Biochemist: The target is a nitroreductase family deazaflavin-dependent oxidoreductase from Actinomycetota: MNDQELDREEFCYVTTVGRRTGKPHTIEIWFAAHNNTLYILAGGGERADFVQNIVADPSAVVKIGEHAYRGVGRMVTEPDEAAIARVLIPTKYAHREDGLEEWAQTALPVAIDIKSQ

The starting antibody Fv, with VH and VL each numbered sequentially, is: VH: DVQLQESGPSLVKPSQTLSLTCSVTGDSITSGLWSWIRKFPGNRLEYMGYVITKTYANYNPSLKSRISITRDTSKNQYYLDLNSVTTEDTATYYCANLTKNYWGQGTLVTVSA VL: DIVLTQSPATLSVTPGNSVSLSCRASQSVRHLLHWYQQKSHESPRLLIKYASRRLSGIPSRFRGRGRGTRFRLSINSVETEDFGMYFCQQFDTSLTTFGGGTKLEIK

Predicted starting complex, target first:
């Protein structure tokens, strides 16, 4: 599926490996798609369980609509790449909330690189 | 108050590159979706594309081979370059940030031999 | 690519009468549709966000409705200042698109 088709879905469901339990840990979260990369802004920052799980084991599975994708999670450290997440996500979800631009500057950008279909 | 102001030539010859500047005052272009939109004679609007960063822009597919949108954050400006223009590119060109509801005044560019 | 079709292309109305402008999308855009007014020699003016949310300062005679593929902008008791172009815009995709416009003119 291309970026536009992926972005029509309101949520993705990210499954990471629990860093302490080894068991699957699944969250429902906002995302934006760009060139086989899914961007996420973690409001809980580095303390979020899925973030800590990705740091320990970057393997992830992401469900979007009826499709599941294997991916590799990473923290976004390059400023230009972080800016993609911090613009695209507030833009996609502006219909749900006001003030997302300010929130996006404090949330932690995370990327999941998925395999092309 | 935020102001977007288009500048550039009002007349361009066919086959040349149309180059416009949007100067932004009252807000920073380092964050946001900074766009170009044009209105043809006959009042049809076309969204041309946007820039987010030096390395990320997204373009209307009908223009993708001819268009470039770039920015210079040190000048707080962003730019349109449209290559190989024809008379069909005659339009009023607007810079805009639609998520913030910012619009420039528009500048008429005529493509004529 | 989502196509927005506005009808009618031109709508002639006597001031004081009410009108309804149509915007139809080629596929669902949910409620992610805006309405703009553009008068001669002016930039587009945003009237309605998200199909039905009127912006502050927009007269209450402007009302938007619709969801999915069918949207309408109503203007009750048209005033002379209301004549001009009206555009719908969708943003349910990464690149937004505009409808072809409806010209509202005096009858």
């Amino acid at each position: 599926m291309n970026d536009q088709e992926l972005d029509r879905e309101e949520f993705c469901y990210v499954t990471t490996v629990g860093r302490r339990t080894g068991k699957p840990h699944t969250i429902e979260i906002w995302f934006a798609a760009h060139n086989n990369t899914l961007y996420i802004l973690a409001g809980g920052g580095e303390r979020a369980d899925f973030v800590q799980n990705i740091v320990a084991d970057p393997s992830a599975v992401v469900k979007i609509g009826e499709h599941a994708y294997r991916g590799v999670g990473r923290m976004v450290t390059e400023p230009d790449e972080a800016a993609i997440a911090r613009v695209l996500i507030p833009t996609k979800y502006a219909h749900r909330e006001d003030g997302l631009e300010e929130w996006a500057q404090t949330a932690l950008p995370v990327a999941i690189d998925i395999k092309s279909q | 108050d935020v102001q977007l102001q288009e500048s550039g030539p009002s007349l361009v010859k066919p086959s040349q590159t149309l180059s416009l500047t949007c100067s932004v005052t009252g807000d920073s272009i380092t964050s946001g979706l900074w766009s170009w939109i044009r209105k043809f004679p006959g009042n049809r609007l076309e969204y041309m594309g946007y820039v987010i960063t030096k390395t990320y822009a997204n373009y209307n597919p009908s223009l993708k081979s001819r268009i470039s949108i770039t920015r210079d954050t040190s000048k707080n400006q962003y730019y349109l370059d449209l290559n190989s223009v024809t008379t069909e590119d005659t339009a009023t060109y607007y810079c805009a940030n639609l998520t913030k509801n910012y619009w420039g005044q528009g500048t008429l560019v005529t493509v004529s031999a | 690519d989502i196509v927005l079709t506005q009808s009618p292309a031109t709508l002639s109305v006597t001031p004081g009468n009410s009108v309804s402008l149509s915007c139809r999308a080629s596929q669902s855009v949910r409620h992610l549709l805006h309405w703009y007014q553009q008068k001669s020699h002016e930039s587009p003016r945003l009237l309605i966000k998200y199909a039905s949310r009127r912006l502050s300062g927009i007269p209450s005679r402007f009302r938007g409705r619709g969801r999915g593929t069918r949207f309408r902008l109503s203007i009750n008791s048209v005033e002379t200042e209301d004549f001009g172009m009206y555009f719908c815009q969708q943003f349910d995709t990464s690149l937004t698109t505009f409808g072809g416009g409806t010209k509202l003119e005096i009858k």

Structural biologist: All the structures here are computer models, and the effects on binding are predicted from them rather than measured.

Biochemist: What does VL T93I, in CDR-L3, do?

Structural biologist: This variant is expected to be a stronger binder than the starting design. The threonine only grazes target R8, whereas isoleucine settles against target D7, L88, T91 and K92. Its larger nonpolar side chain probably fills that space better. New hydrogen bonds also appear, from VL Q27 to target R8 and from VL S94 to target D7 and the Q4 backbone. The variant becomes the baseline.

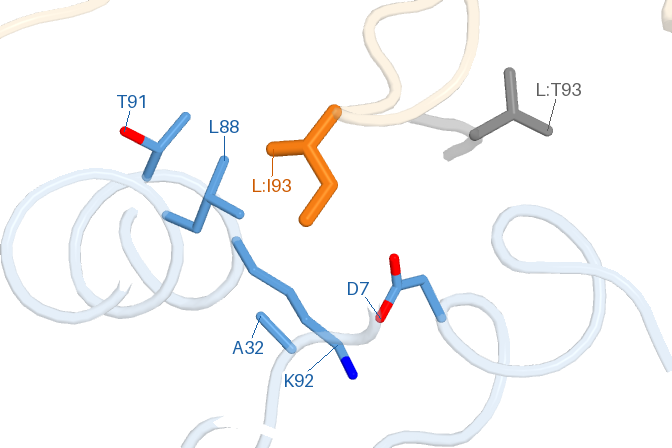
VL T93I near target D7, L88, T91 and K92, with the old binder overlaid on the new pose, the old side chain gray, the new one orange and target residues blue. In every panel, a dashed line is a polar contact in that particular model; only those that persist from model to model count as bonds in the text.

Biochemist: And VH T53S, in CDR-H2?

Structural biologist: Predicted binding is about the same, so the baseline stays. Serine keeps threonine's contact with target D80 and adds a hydrogen bond to it, while VH I52 picks up target A83. Threonine's methyl group seems dispensable.

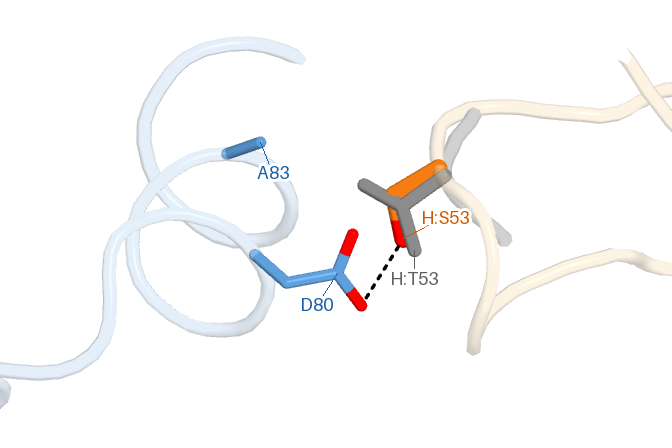
VH T53S beside target D80 and A83.

Biochemist: How does VL L95F fare in CDR-L3?

Structural biologist: It is expected to bind much like the baseline and is not kept. Leucine and phenylalanine both merely brush target Q4, so the ring finds little to cover. VL Y50 gains contact with target A94, while VL S94 loses its hydrogen bond to the target Q4 backbone.

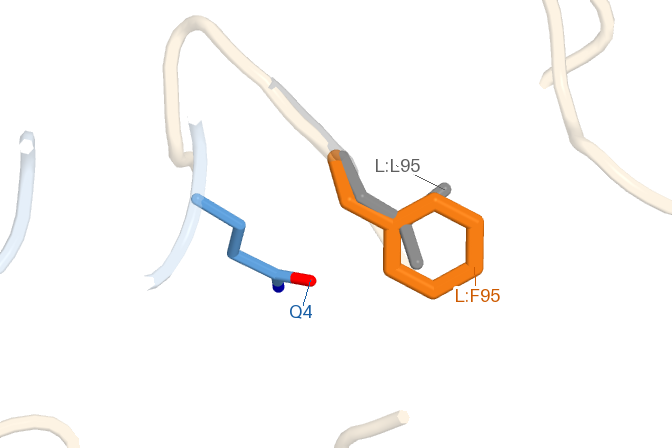
VL L95F near target Q4.

Biochemist: What about VL Y50H, in CDR-L2?

Structural biologist: That is expected to be a weaker binder than the baseline. Tyrosine lies against target H95 and hydrogen-bonds to its backbone. Histidine keeps the packing but loses the bond, probably because it cannot reach as far as the tyrosine hydroxyl.

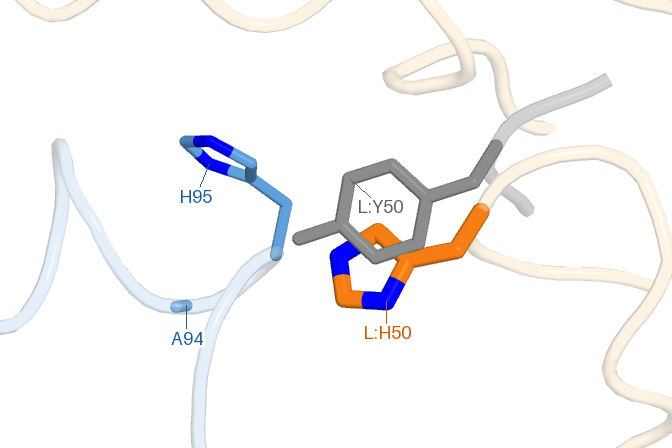
VL Y50H with target A94 and H95.

Biochemist: What happens with VH I52K, in CDR-H2?

Structural biologist: A much weaker binder is expected. The baseline's isoleucine rests on target V87 and L88, and with lysine the complex has no reliable modelled arrangement. A likely reason is the cost of burying a charge against this hydrophobic stretch of helix.

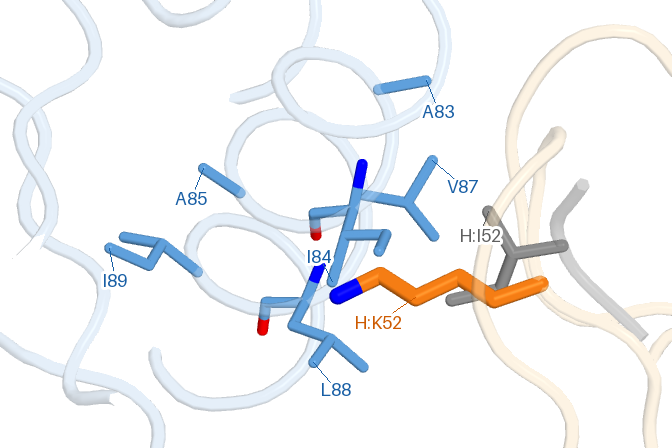
VH I52K overlaid on the earlier design's pose, near target I84, V87 and L88.

Biochemist: Suppose VH T53S/T99Q is combined with VL L95M, spanning CDR-H2, H3 and L3?

Structural biologist: Expected binding is essentially unchanged, and the baseline stands. VH Q99 lies against target T91, which the threonine hardly reaches. VH S53 stays on target D80, VH I52 adds target A83, and VL M95 skims target Q4 as leucine does. The added contacts bring no evident benefit.

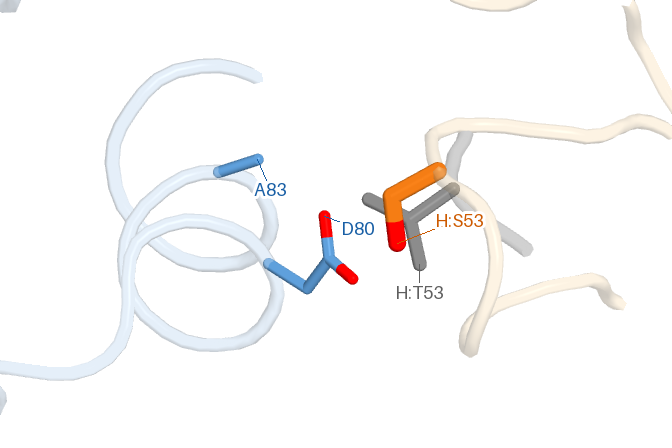
VH T53S near target D80 and A83.

Biochemist: How about VH Y56L in CDR-H2, with VL H31T/F91Y in CDR-L1 and L3?

Structural biologist: Relative to the baseline, this is expected to be a weaker binder. Leucine at VH 56 retains target H34 and I84 but gives up L88, and VL 31 loses its hold on target H95. VL Y91 keeps the packing on target T91 and adds a hydrogen bond to its backbone, while VL R53 bonds to the target H95 backbone. The lost packing may outweigh those bonds, but no single substitution can be blamed.

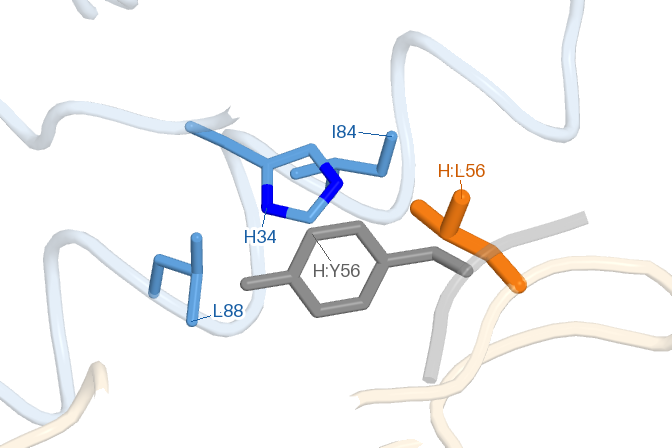
VH Y56L with target H34, I84 and L88.

Biochemist: And VH Y56D on its own?

Structural biologist: It too is expected to be a weaker binder. Aspartate touches target H34 and hydrogen-bonds to it, but lacks tyrosine's contacts with target I84 and L88. VH I52 picks up target I84, while VH L33 loses target V87. A short, charged side chain probably suits this largely nonpolar patch poorly.

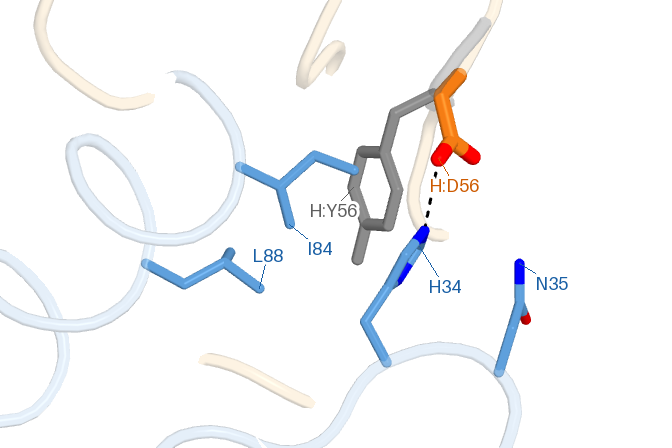
VH Y56D among target H34, N35, I84 and L88.

Biochemist: What comes of VH L33Y with VL Q27W/L32H, in CDR-H1 and L1?

Structural biologist: The prediction is a far weaker binder, with no dependable placement on the target. In the baseline, VH L33 covers target V87 and T91, VL Q27 hydrogen-bonds to target R8, and VL L32 meets target H95. The new rings might crowd these sites, though their effects cannot be separated.

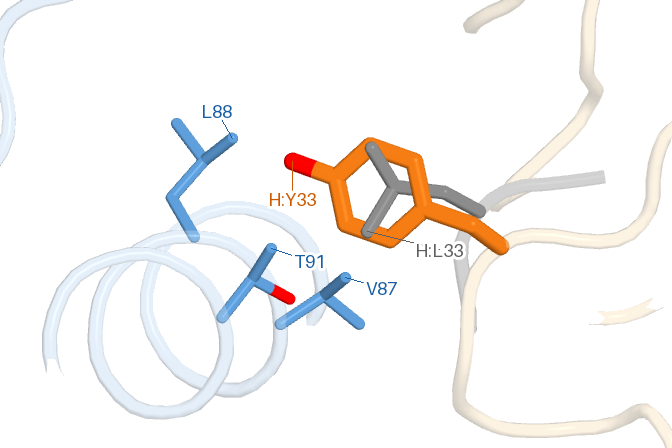
VH L33Y with target V87, L88 and T91.

Biochemist: Take VH Y50I/Y56L in CDR-H2, together with VL Q27Y.

Structural biologist: That combination is expected to be a much weaker binder. Both baseline tyrosines touch target L88, VH Y56 also meets target H34 and I84, and VL Q27 bonds to target R8. The variant's binding geometry is uncertain, so disruption of that packing or that bond is only a plausible explanation.

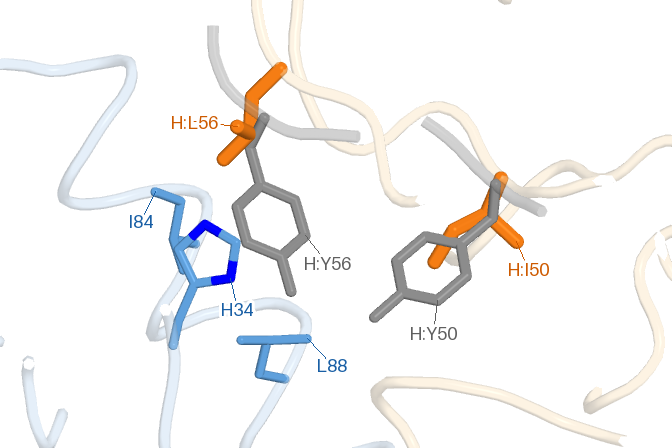
VH Y50I/Y56L with target H34, I84 and L88.

Biochemist: What about VH G32L/Y50M with VL L95H?

Structural biologist: Here again a far weaker binder is expected, and no convincing complex emerges. In the baseline, VH G32 in CDR-H1 just grazes target V87, VH Y50 rests on target L88, and VL L95 skims target Q4. Replacing glycine could strain the loop, or methionine could cover target L88 poorly, but neither effect is isolated.

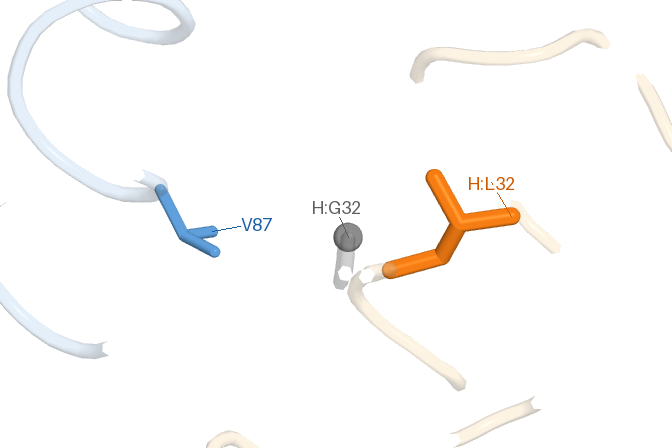
VH G32L near target V87.

Biochemist: How does VL D92E, in CDR-L3, compare?

Structural biologist: It comes out about level with the baseline in predicted binding and is not adopted. The baseline's aspartate makes only glancing contact with target Q4. The longer glutamate hydrogen-bonds to that residue and lies along target R8, forming a salt bridge. These contacts don't explain the lack of improvement.

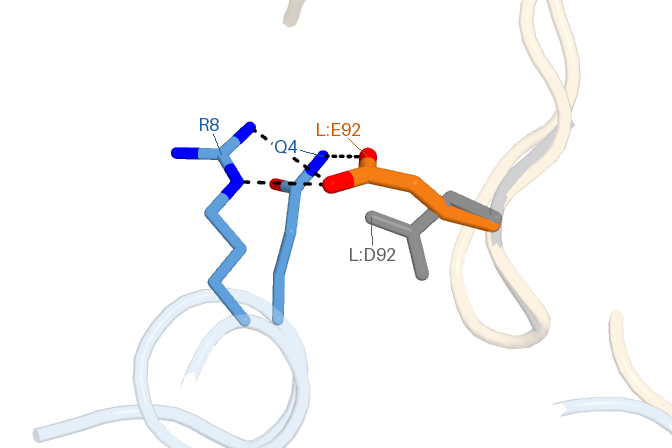
VL D92E with target Q4 and R8.

Biochemist: And VL H31D, in CDR-L1?

Structural biologist: Neither a stronger nor a weaker binder is expected, so histidine stays. Aspartate gives up most of the packing against target H95, while VL R53 gains a hydrogen bond to that residue's backbone. The bond may compensate, or the original contact may matter little.

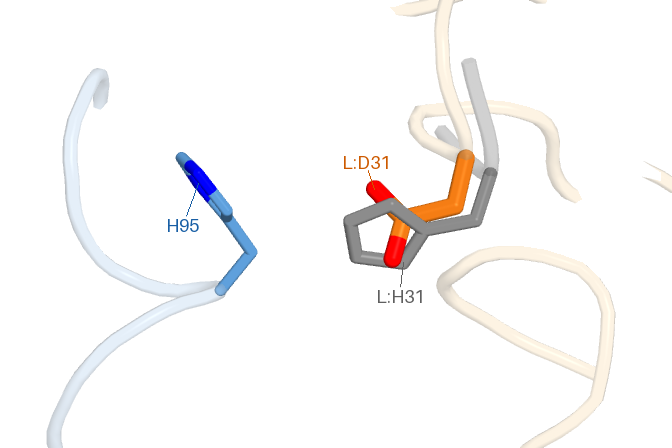
VL H31D beside target H95.

Biochemist: What does VH I52T/T53E with VL L32D give?

Structural biologist: It is expected to be a much weaker binder, and its contacts cannot be modelled with confidence. Threonine offers less nonpolar surface where VH I52 meets target V87 and L88. Glutamate at VH 53 could repel target D80, which the original threonine touches, and VL D32 puts a charge where leucine lies against target H95. Any of these could contribute.

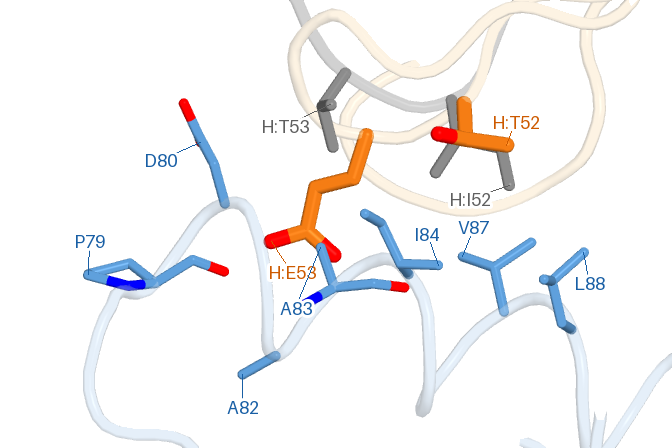
VH I52T/T53E overlaid on the earlier design's pose, near target D80, I84, V87 and L88.

Biochemist: What is the effect of VL L95R?

Structural biologist: The variant is expected to be a comparable binder, leaving the baseline in place. Arginine, like leucine, scarcely reaches target Q4, and VL S94 loses its bond to that residue's backbone. Together with the phenylalanine result, this suggests a tolerant position at the rim.

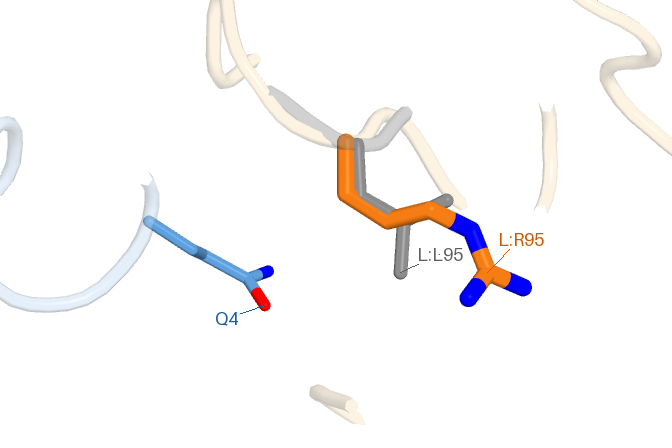
VL L95R near target Q4.

Biochemist: And VH G32V/T53S/Y56R?

Structural biologist: A far weaker binder than the baseline is predicted, without a trustworthy pose. Serine at VH 53, beside target D80, is tolerated alone, so suspicion falls on the others. Valine adds bulk where glycine grazes target V87, and arginine brings charge where tyrosine covers target H34, I84 and L88.

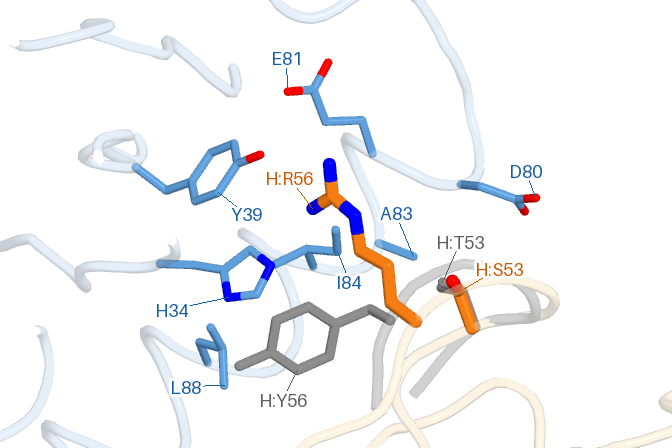
VH T53S/Y56R overlaid on the earlier design's pose, near target H34, D80, I84 and L88.

Biochemist: What about VH T53S/Y56V with VL R53K, in CDR-H2 and L2?

Structural biologist: This variant is expected to be a stronger binder, and it becomes the baseline. Valine at VH 56 keeps only target I84 from tyrosine's contacts, but its neighbours adjust. VH I52 shifts from target L88 to I84, VH L33 takes up target L88, and VH T55 hydrogen-bonds to target D80, which VH S53 still touches. VL K53 has no persistent contact, where arginine brushes target H95. The smaller VH side chains may let CDR-H2 sit better on the helix, but the credit belongs to the three substitutions together.

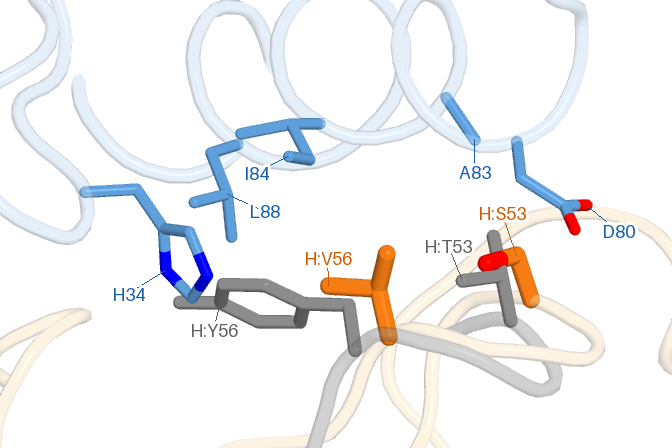
VH T53S/Y56V with target H34, D80, A83, I84 and L88.

Biochemist: How does VH Y50F/T99V with VL L32I fare?

Structural biologist: Against the new baseline, it is expected to be a weaker binder. Phenylalanine at VH 50 loses tyrosine's steady contact with target L88, and valine at VH 99 retains little of threonine's packing on target T91. VL I32 still meets target H95, and VH I52 adds target A83. Both VH substitutions remove a hydroxyl that might help position the side chain, though neither is tested alone.

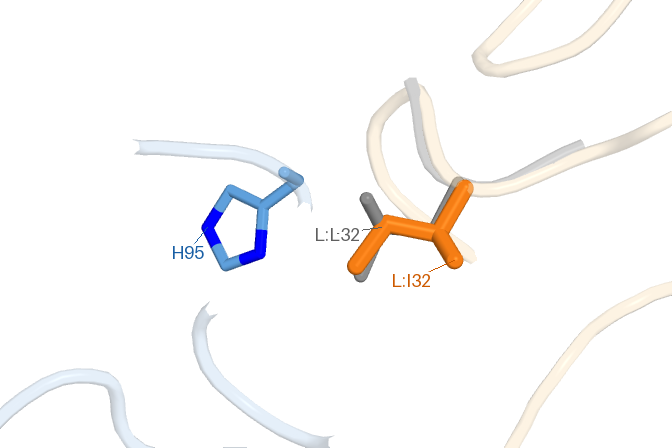
VL L32I beside target H95.

Biochemist: Which design is best overall?

Structural biologist: The one carrying VH T53S/Y56V and VL R53K/T93I. It is expected to be a much stronger binder than the starting design, and its interface is modelled with confidence. Its sequence is: VH: DVQLQESGPSLVKPSQTLSLTCSVTGDSITSGLWSWIRKFPGNRLEYMGYVISKTVANYNPSLKSRISITRDTSKNQYYLDLNSVTTEDTATYYCANLTKNYWGQGTLVTVSA VL: DIVLTQSPATLSVTPGNSVSLSCRASQSVRHLLHWYQQKSHESPRLLIKYASKRLSGIPSRFRGRGRGTRFRLSINSVETEDFGMYFCQQFDISLTTFGGGTKLEIK

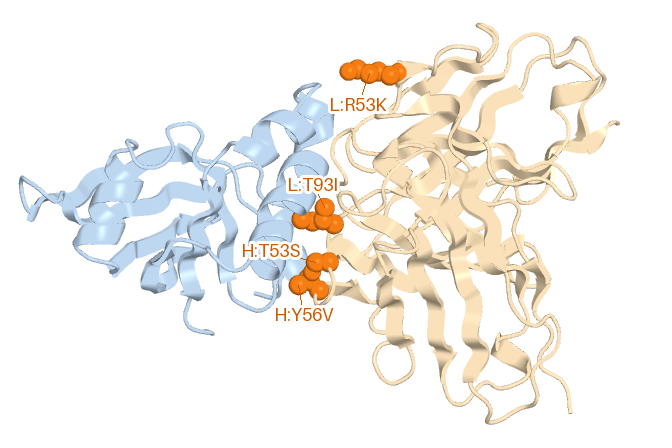
The whole final complex, with the target pale blue, the binder pale orange and side chains that differ from the start as orange spheres.

Biochemist: So what does this target want from a binder?

Structural biologist: The predictions favor nonpolar side chains along the target's helical surface at I84, V87, L88 and T91. VH L33, I52 and V56 supply aliphatic packing, supported by VH Y50, VH T99 and VL F91. Isoleucine at VL 93, the only substitution shown to help by itself, spans that surface and target D7.

Around this core, they favor polar partners: VH T55 for target D80, with a small residue at VH 53 alongside, VL Q27 for target R8, VL R30 for target E10, and VL D92 and S94 for the target's Q4 and D7 patch. At target H95, they prefer tyrosine at VL 50, which both packs and reaches the backbone.

They argue against lysine at VH 52 and aspartate at VH 56, and so probably against charge on the hydrophobic patch. Enlarging VH G32 or replacing VH Y50 also looks risky, though that evidence comes only from combined substitutions. Changing VL 95 or adding a salt bridge at VL 92 brings no clear gain in predicted binding.